Client: My target is an HMA domain-containing protein: MTQLEVLYRYEQHPTEAAMLALGNAREVYGVRRIHIDKEWKTILVEYDATRLNKQVVSQLLRRAGVDLVEEMPLIPPQPPAETPATSAAPAAPAK

My starting nanobody, numbered sequentially along the chain, is: DVQLVESGGGLVQPGGSLRLSCAASESISNIPFLAWYRQGPGEQRELVAVISLFGRANYADSVKGRFTISRDNAKNMVYLLMSNLRPEDTAVYYCNRYYGEPWGQGTQVTVSS

Co-folded model of the target and the binder:
Amino acid sequence: MTQLEVLYRYEQHPTEAAMLALGNAREVYGVRRIHIDKEWKTILVEYDATRLNKQVVSQLLRRAGVDLVEEMPLIPPQPPAETPATSAAPAAPAK
Amino acid sequence: DVQLVESGGGLVQPGGSLRLSCAASESISNIPFLAWYRQGPGEQRELVAVISLFGRANYADSVKGRFTISRDNAKNMVYLLMSNLRPEDTAVYYCNRYYGEPWGQGTQVTVSS
């Protein structure tokens, strides 16, 4: 069993109709799990690579009404350079 | 809203092993990516390992084959098993969500003979 993942970013939040259509897409042979993160506007799909490829996965998502804009890397980019300078909350003195 | 607290750091000799733990204040079952980062003295914070909600892990080239990330959604824990440690692995290690803020205190790992 060869399970792969693909991550997409979308622009407009899926409508109620699109969310229902995504429920039907989970019944497509080879689609295993779908997770939507509304905070980051991403959709993560686990699929059986012996049955599907990511081109078919993207078509299924678009057919359901998801406003896909790009495929995202599964390894996140490095944190912004300012993160170390902004990560220093003043430490309260310990007793 | 999820707080992540790192622990398990310490002083270890080159070639040694150490397991870092990251405890979440609430369920991680809906967090799509959890990661370990590290920051050496005077360096920028860098990604070490990331694990998806579905259990797939990815690693920076500098740690491939030596480090293993895992997540236990039932215990709300993320782990980093570090093996064959080298002096260049000396850093403060942080656990966080992909693009998450704020950062925790981290846990210090020192690899020294």

How does it sit?

Consultant: All structures and binding effects here are computed predictions, not experimental measurements. The nanobody's CDR1 and CDR2 lie against the target's strands, with Phe33 on target Leu7, Leu44 and Leu74, and Phe54 on target Glu5, Arg33, Leu44 and Glu46. CDR3 and part of the framework meet a proline-rich loop, and the binder's Arg97 forms a salt bridge with target Glu39.

Client: What happens with glutamate in place of Tyr98, in CDR3?

Consultant: Predicted affinity is lower. The tyrosine rests against target Pro76, whereas the mutant has no reliable docking position. A charged carboxylate is probably a poor partner for this largely nonpolar loop.

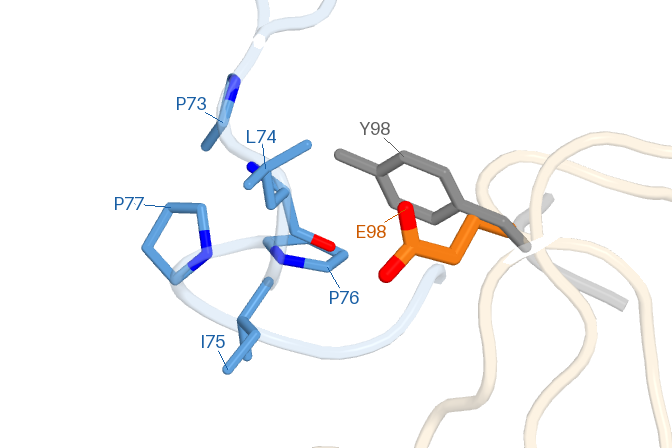
Glutamate in place of Tyr98 near target Pro73 to Pro77, with the old side chain gray, the new one orange and target residues blue. These views use one predicted model apiece and draw its polar contacts as dashes; the text counts only contacts that most of the models share.

Client: And leucine in place of Tyr98?

Consultant: Computed binding goes down, again without a dependable pose. Leucine is nonpolar, so greasiness alone seems insufficient here, and a flat aromatic ring may matter. The starting design remains the template.

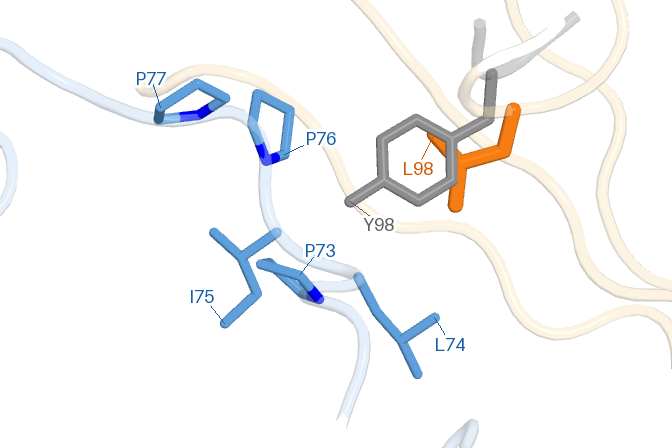
Leucine in place of Tyr98, beside target Pro73 to Pro77.

Client: What about glutamate in place of Arg56, in CDR2?

Consultant: This mutant has lower predicted affinity. Arginine lies against target Glu5, and with glutamate the placement of the binder becomes uncertain. Repulsion between two neighbouring negative charges is a plausible cause.

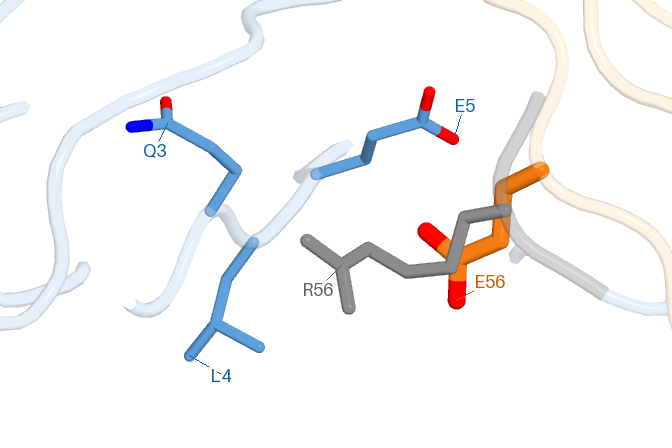
Glutamate in place of Arg56, with target Gln3, Leu4 and Glu5.

Client: How does isoleucine in place of Leu53, also in CDR2, fare?

Consultant: Computed binding goes up, making this the template. Both side chains touch target His35, but the binder shifts and its Arg56 now reaches target Gln3. Isoleucine branches closer to the backbone, which may seat the loop differently, though the contacts alone do not settle the reason.

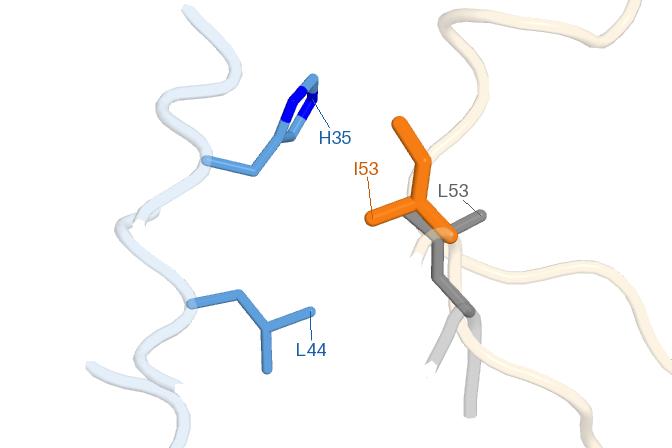
Isoleucine in place of Leu53, with target His35 and Leu44.

Client: Suppose CDR1 has valine in place of Phe33.

Consultant: Predicted affinity is higher, and the mutation is carried forward. Of the three target leucines, valine keeps only Leu74. Elsewhere, the binder's Asp61 reaches target Gln78, and its Arg97 gains target Asp37 and Trp40. Binder Phe54 loses target Ile34 and a backbone hydrogen bond to target Arg33, while binder Tyr98 leaves Pro76. A smaller side chain may let the surrounding surfaces fit better overall.

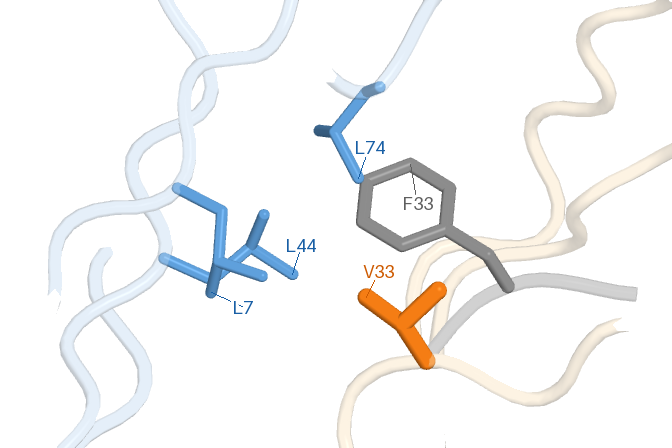
Valine in place of Phe33, with target Leu7, Leu44 and Leu74.

Client: What does phenylalanine in place of Tyr98 do?

Consultant: Predicted affinity is about the same, so the template stays. By now the tyrosine lies against target Leu7, Met72, Pro73 and Leu74 and hydrogen-bonds to the Pro73 backbone. Phenylalanine gives up that bond and Met72 but keeps the rest. Together with the glutamate and leucine mutants, made on an earlier template, this suggests the ring matters more than its hydroxyl.

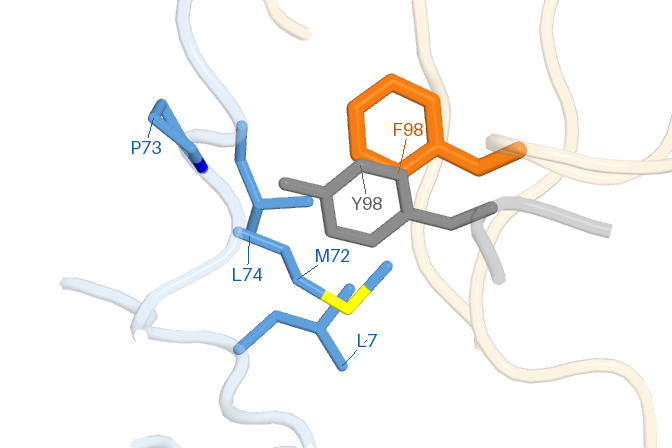
Phenylalanine in place of Tyr98, with target Leu7, Met72, Pro73 and Leu74.

Client: And glycine in place of Arg97, in CDR3?

Consultant: Computed binding goes down. Arginine forms salt bridges with target Asp37 and Glu39 and leans on Trp40, while glycine holds no lasting contact. The binder moves, and contacts with target His35, Ile75 and Gln78 are lost too. Removing the side chain probably takes away a support and may loosen the loop.

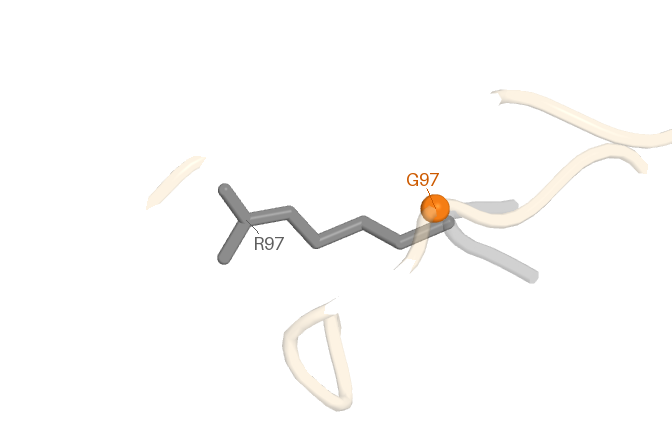
Glycine in place of Arg97, with the old binder overlaid on the new pose and no target residue near enough to draw.

Client: How about arginine in place of the binder's Val33?

Consultant: Predicted affinity is lower. Arginine keeps target Leu74, adds Leu7 and hydrogen-bonds to the Pro73 backbone. However, the binder shifts, regaining some earlier contacts while giving up others at target His35, Ile75 and Gln78. As with phenylalanine, bulk here seems to cost more than its local contacts repay, and a charge among leucines may add to that.

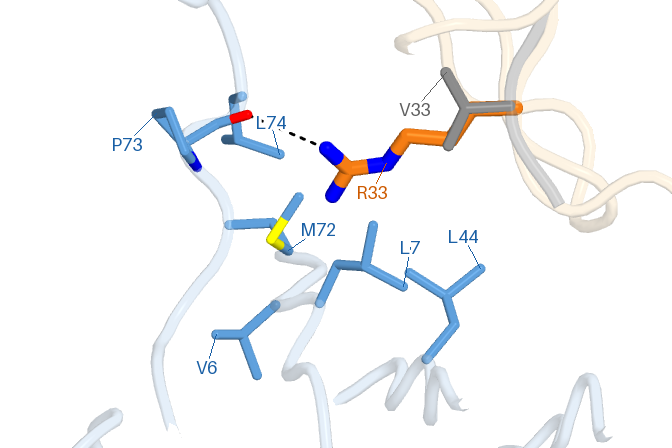
Arginine in place of Val33, with the old binder overlaid on the new pose, near target Leu7, Leu44, Pro73 and Leu74.

Client: What about lysine in place of Arg97?

Consultant: Computed binding hardly moves, and arginine stays. Lysine makes neither salt bridge but still rests on target Trp40. Set beside the glycine mutant, this suggests that a long side chain reaching the tryptophan matters more than those charge pairs.

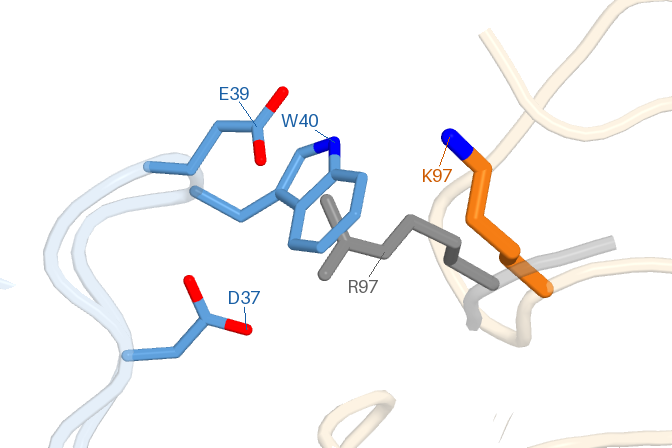
Lysine in place of Arg97, with target Asp37, Glu39 and Trp40.

Client: And methionine in place of Arg56?

Consultant: Predicted affinity is essentially unchanged, as is the template. Methionine loses arginine's hydrogen bond to the target's Gln3 backbone, but keeps Gln3 and Glu5 as contacts and adds Leu4. Positive charge therefore looks optional here, although the earlier glutamate argues against a negative one.

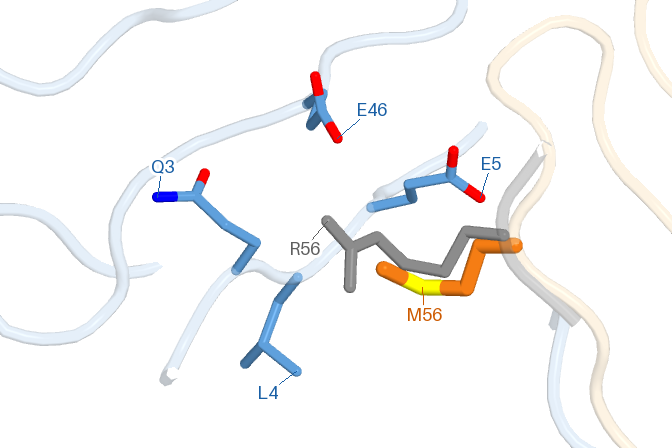
Methionine in place of Arg56, with target Gln3, Leu4, Glu5 and Glu46.

Client: What happens with methionine in place of Phe54, in CDR2?

Consultant: Computed binding goes down sharply. The ring spans target Glu5, Arg33, His35, Leu44 and Glu46, and the mutant has no trustworthy pose. A slender, flexible chain probably cannot cover this patch as a broad, rigid ring does.

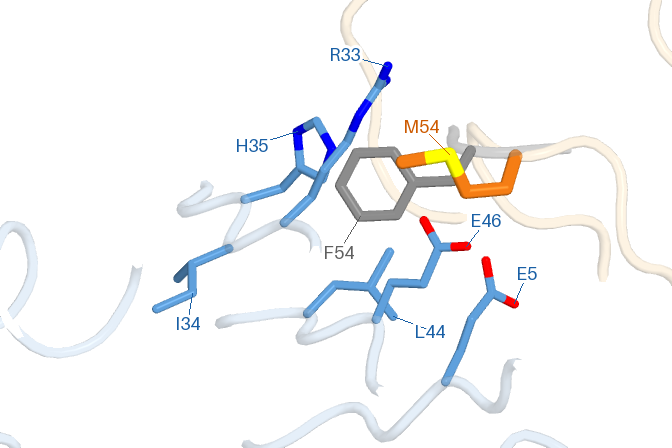
Methionine in place of Phe54, with target Glu5, Arg33, His35, Leu44 and Glu46.

Client: And asparagine in place of Pro32, in CDR1?

Consultant: Predicted affinity is higher, so this becomes the template. Proline simply touches target His35 and Asp37. Asparagine fits against Leu7 and Leu44 and hydrogen-bonds to both backbone and side chain of target His35 and Thr42. The binder's Asn30 also gains a hydrogen bond to His35 and its Val33 reaches Leu7, although its Arg97 loses the Asp37 salt bridge. An amide both donates and accepts hydrogen bonds, which likely suits these polar strand groups.

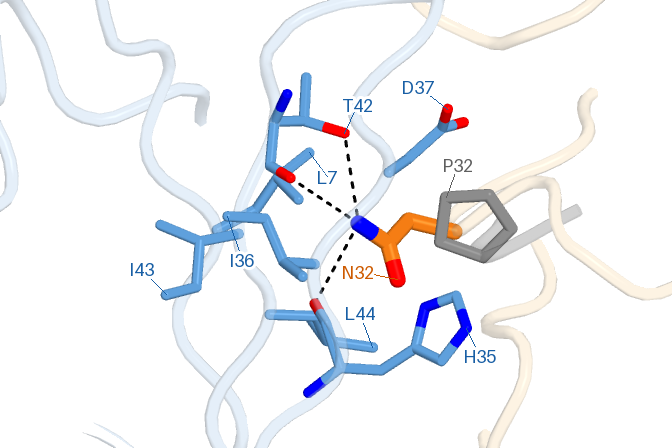
Asparagine in place of Pro32, with target Leu7, His35, Asp37, Thr42 and Leu44.

Client: How does histidine in place of nearby Asn30 fare?

Consultant: Computed binding stays about level, and asparagine is retained. A hydrogen bond to target His35 gives way to one with target Glu39, apparently an even exchange.

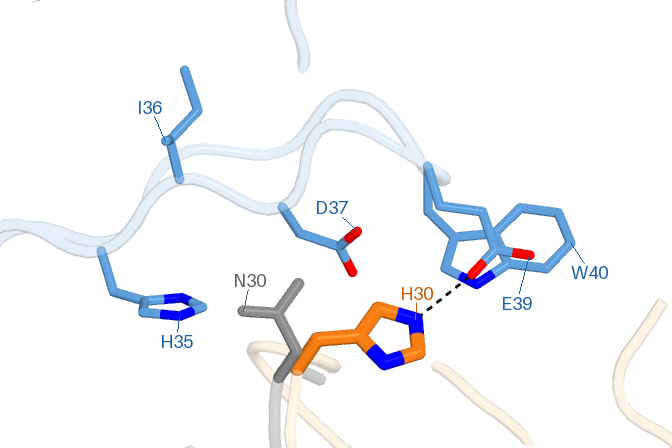
Histidine in place of Asn30, with target His35, Asp37, Glu39 and Trp40.

Client: What about glutamine in place of Phe54?

Consultant: The mutant's predicted affinity is far lower. In this template the ring covers target Arg33, Ile34, His35, Leu44 and Glu46. Glutamine only touches Glu5 and hydrogen-bonds to His35, while the binder's Asn30 and Asn32 each lose a hydrogen bond to that histidine. Since methionine also fares badly, the aromatic shape seems to be what this site needs.

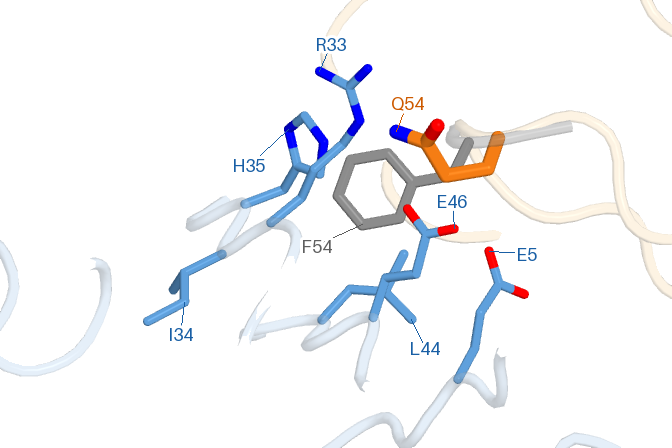
Glutamine in place of Phe54, with target Glu5, Arg33, Ile34, His35, Leu44 and Glu46.

Client: Suppose CDR3 has serine in place of Tyr99.

Consultant: There is little change in computed binding, so the template stands. The tyrosine now touches target Met72, whereas serine makes no persistent contact. This ring evidently contributes little.

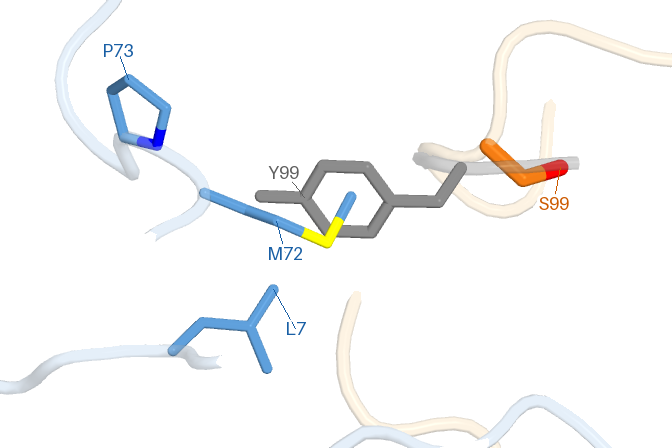
Serine in place of Tyr99, with target Leu7, Met72 and Pro73.

Client: And arginine in place of Tyr99?

Consultant: Computed binding goes up, and the mutation is kept. Arginine preserves the contact with target Met72 and adds a salt bridge to target Glu70. Its length and charge probably capture a partner that neither tyrosine nor serine engages.

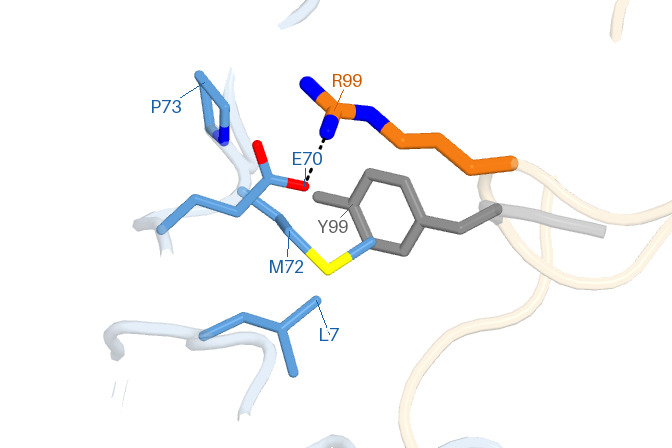
Arginine in place of Tyr99, with target Leu7, Glu70, Met72 and Pro73.

Client: Which design is best overall?

Consultant: The one combining Asn32, Val33, Ile53 and Arg99. Its predicted affinity is far higher than that of the starting design, and its interface is modelled with confidence. Its sequence is: DVQLVESGGGLVQPGGSLRLSCAASESISNINVLAWYRQGPGEQRELVAVISIFGRANYADSVKGRFTISRDNAKNMVYLLMSNLRPEDTAVYYCNRYRGEPWGQGTQVTVSS

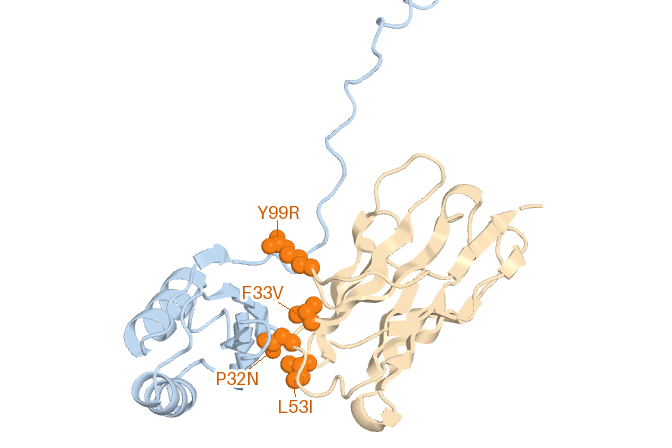
The final complex, with the target pale blue, the binder pale orange and side chains that differ from the start as orange spheres.

Client: So what does this target want from a binder?

Consultant: The predictions favor two aromatic anchors on the binder: phenylalanine at 54, over the target's strands around His35 and Leu44, and tyrosine or phenylalanine at 98, against target Leu7, Pro73 and Leu74. They also favor asparagine at 32 for hydrogen bonds to target His35 and Thr42, compact valine at 33 among the leucines, isoleucine at 53 beside His35, a long side chain at 97 on Trp40, and arginine at 99 to reach Glu70. Binder positions 30 and 56 allow some variation. The predictions weigh against removing either aromatic anchor, putting bulk at 33, stripping 97 down to glycine, or placing a negative charge at 56 beside target Glu5.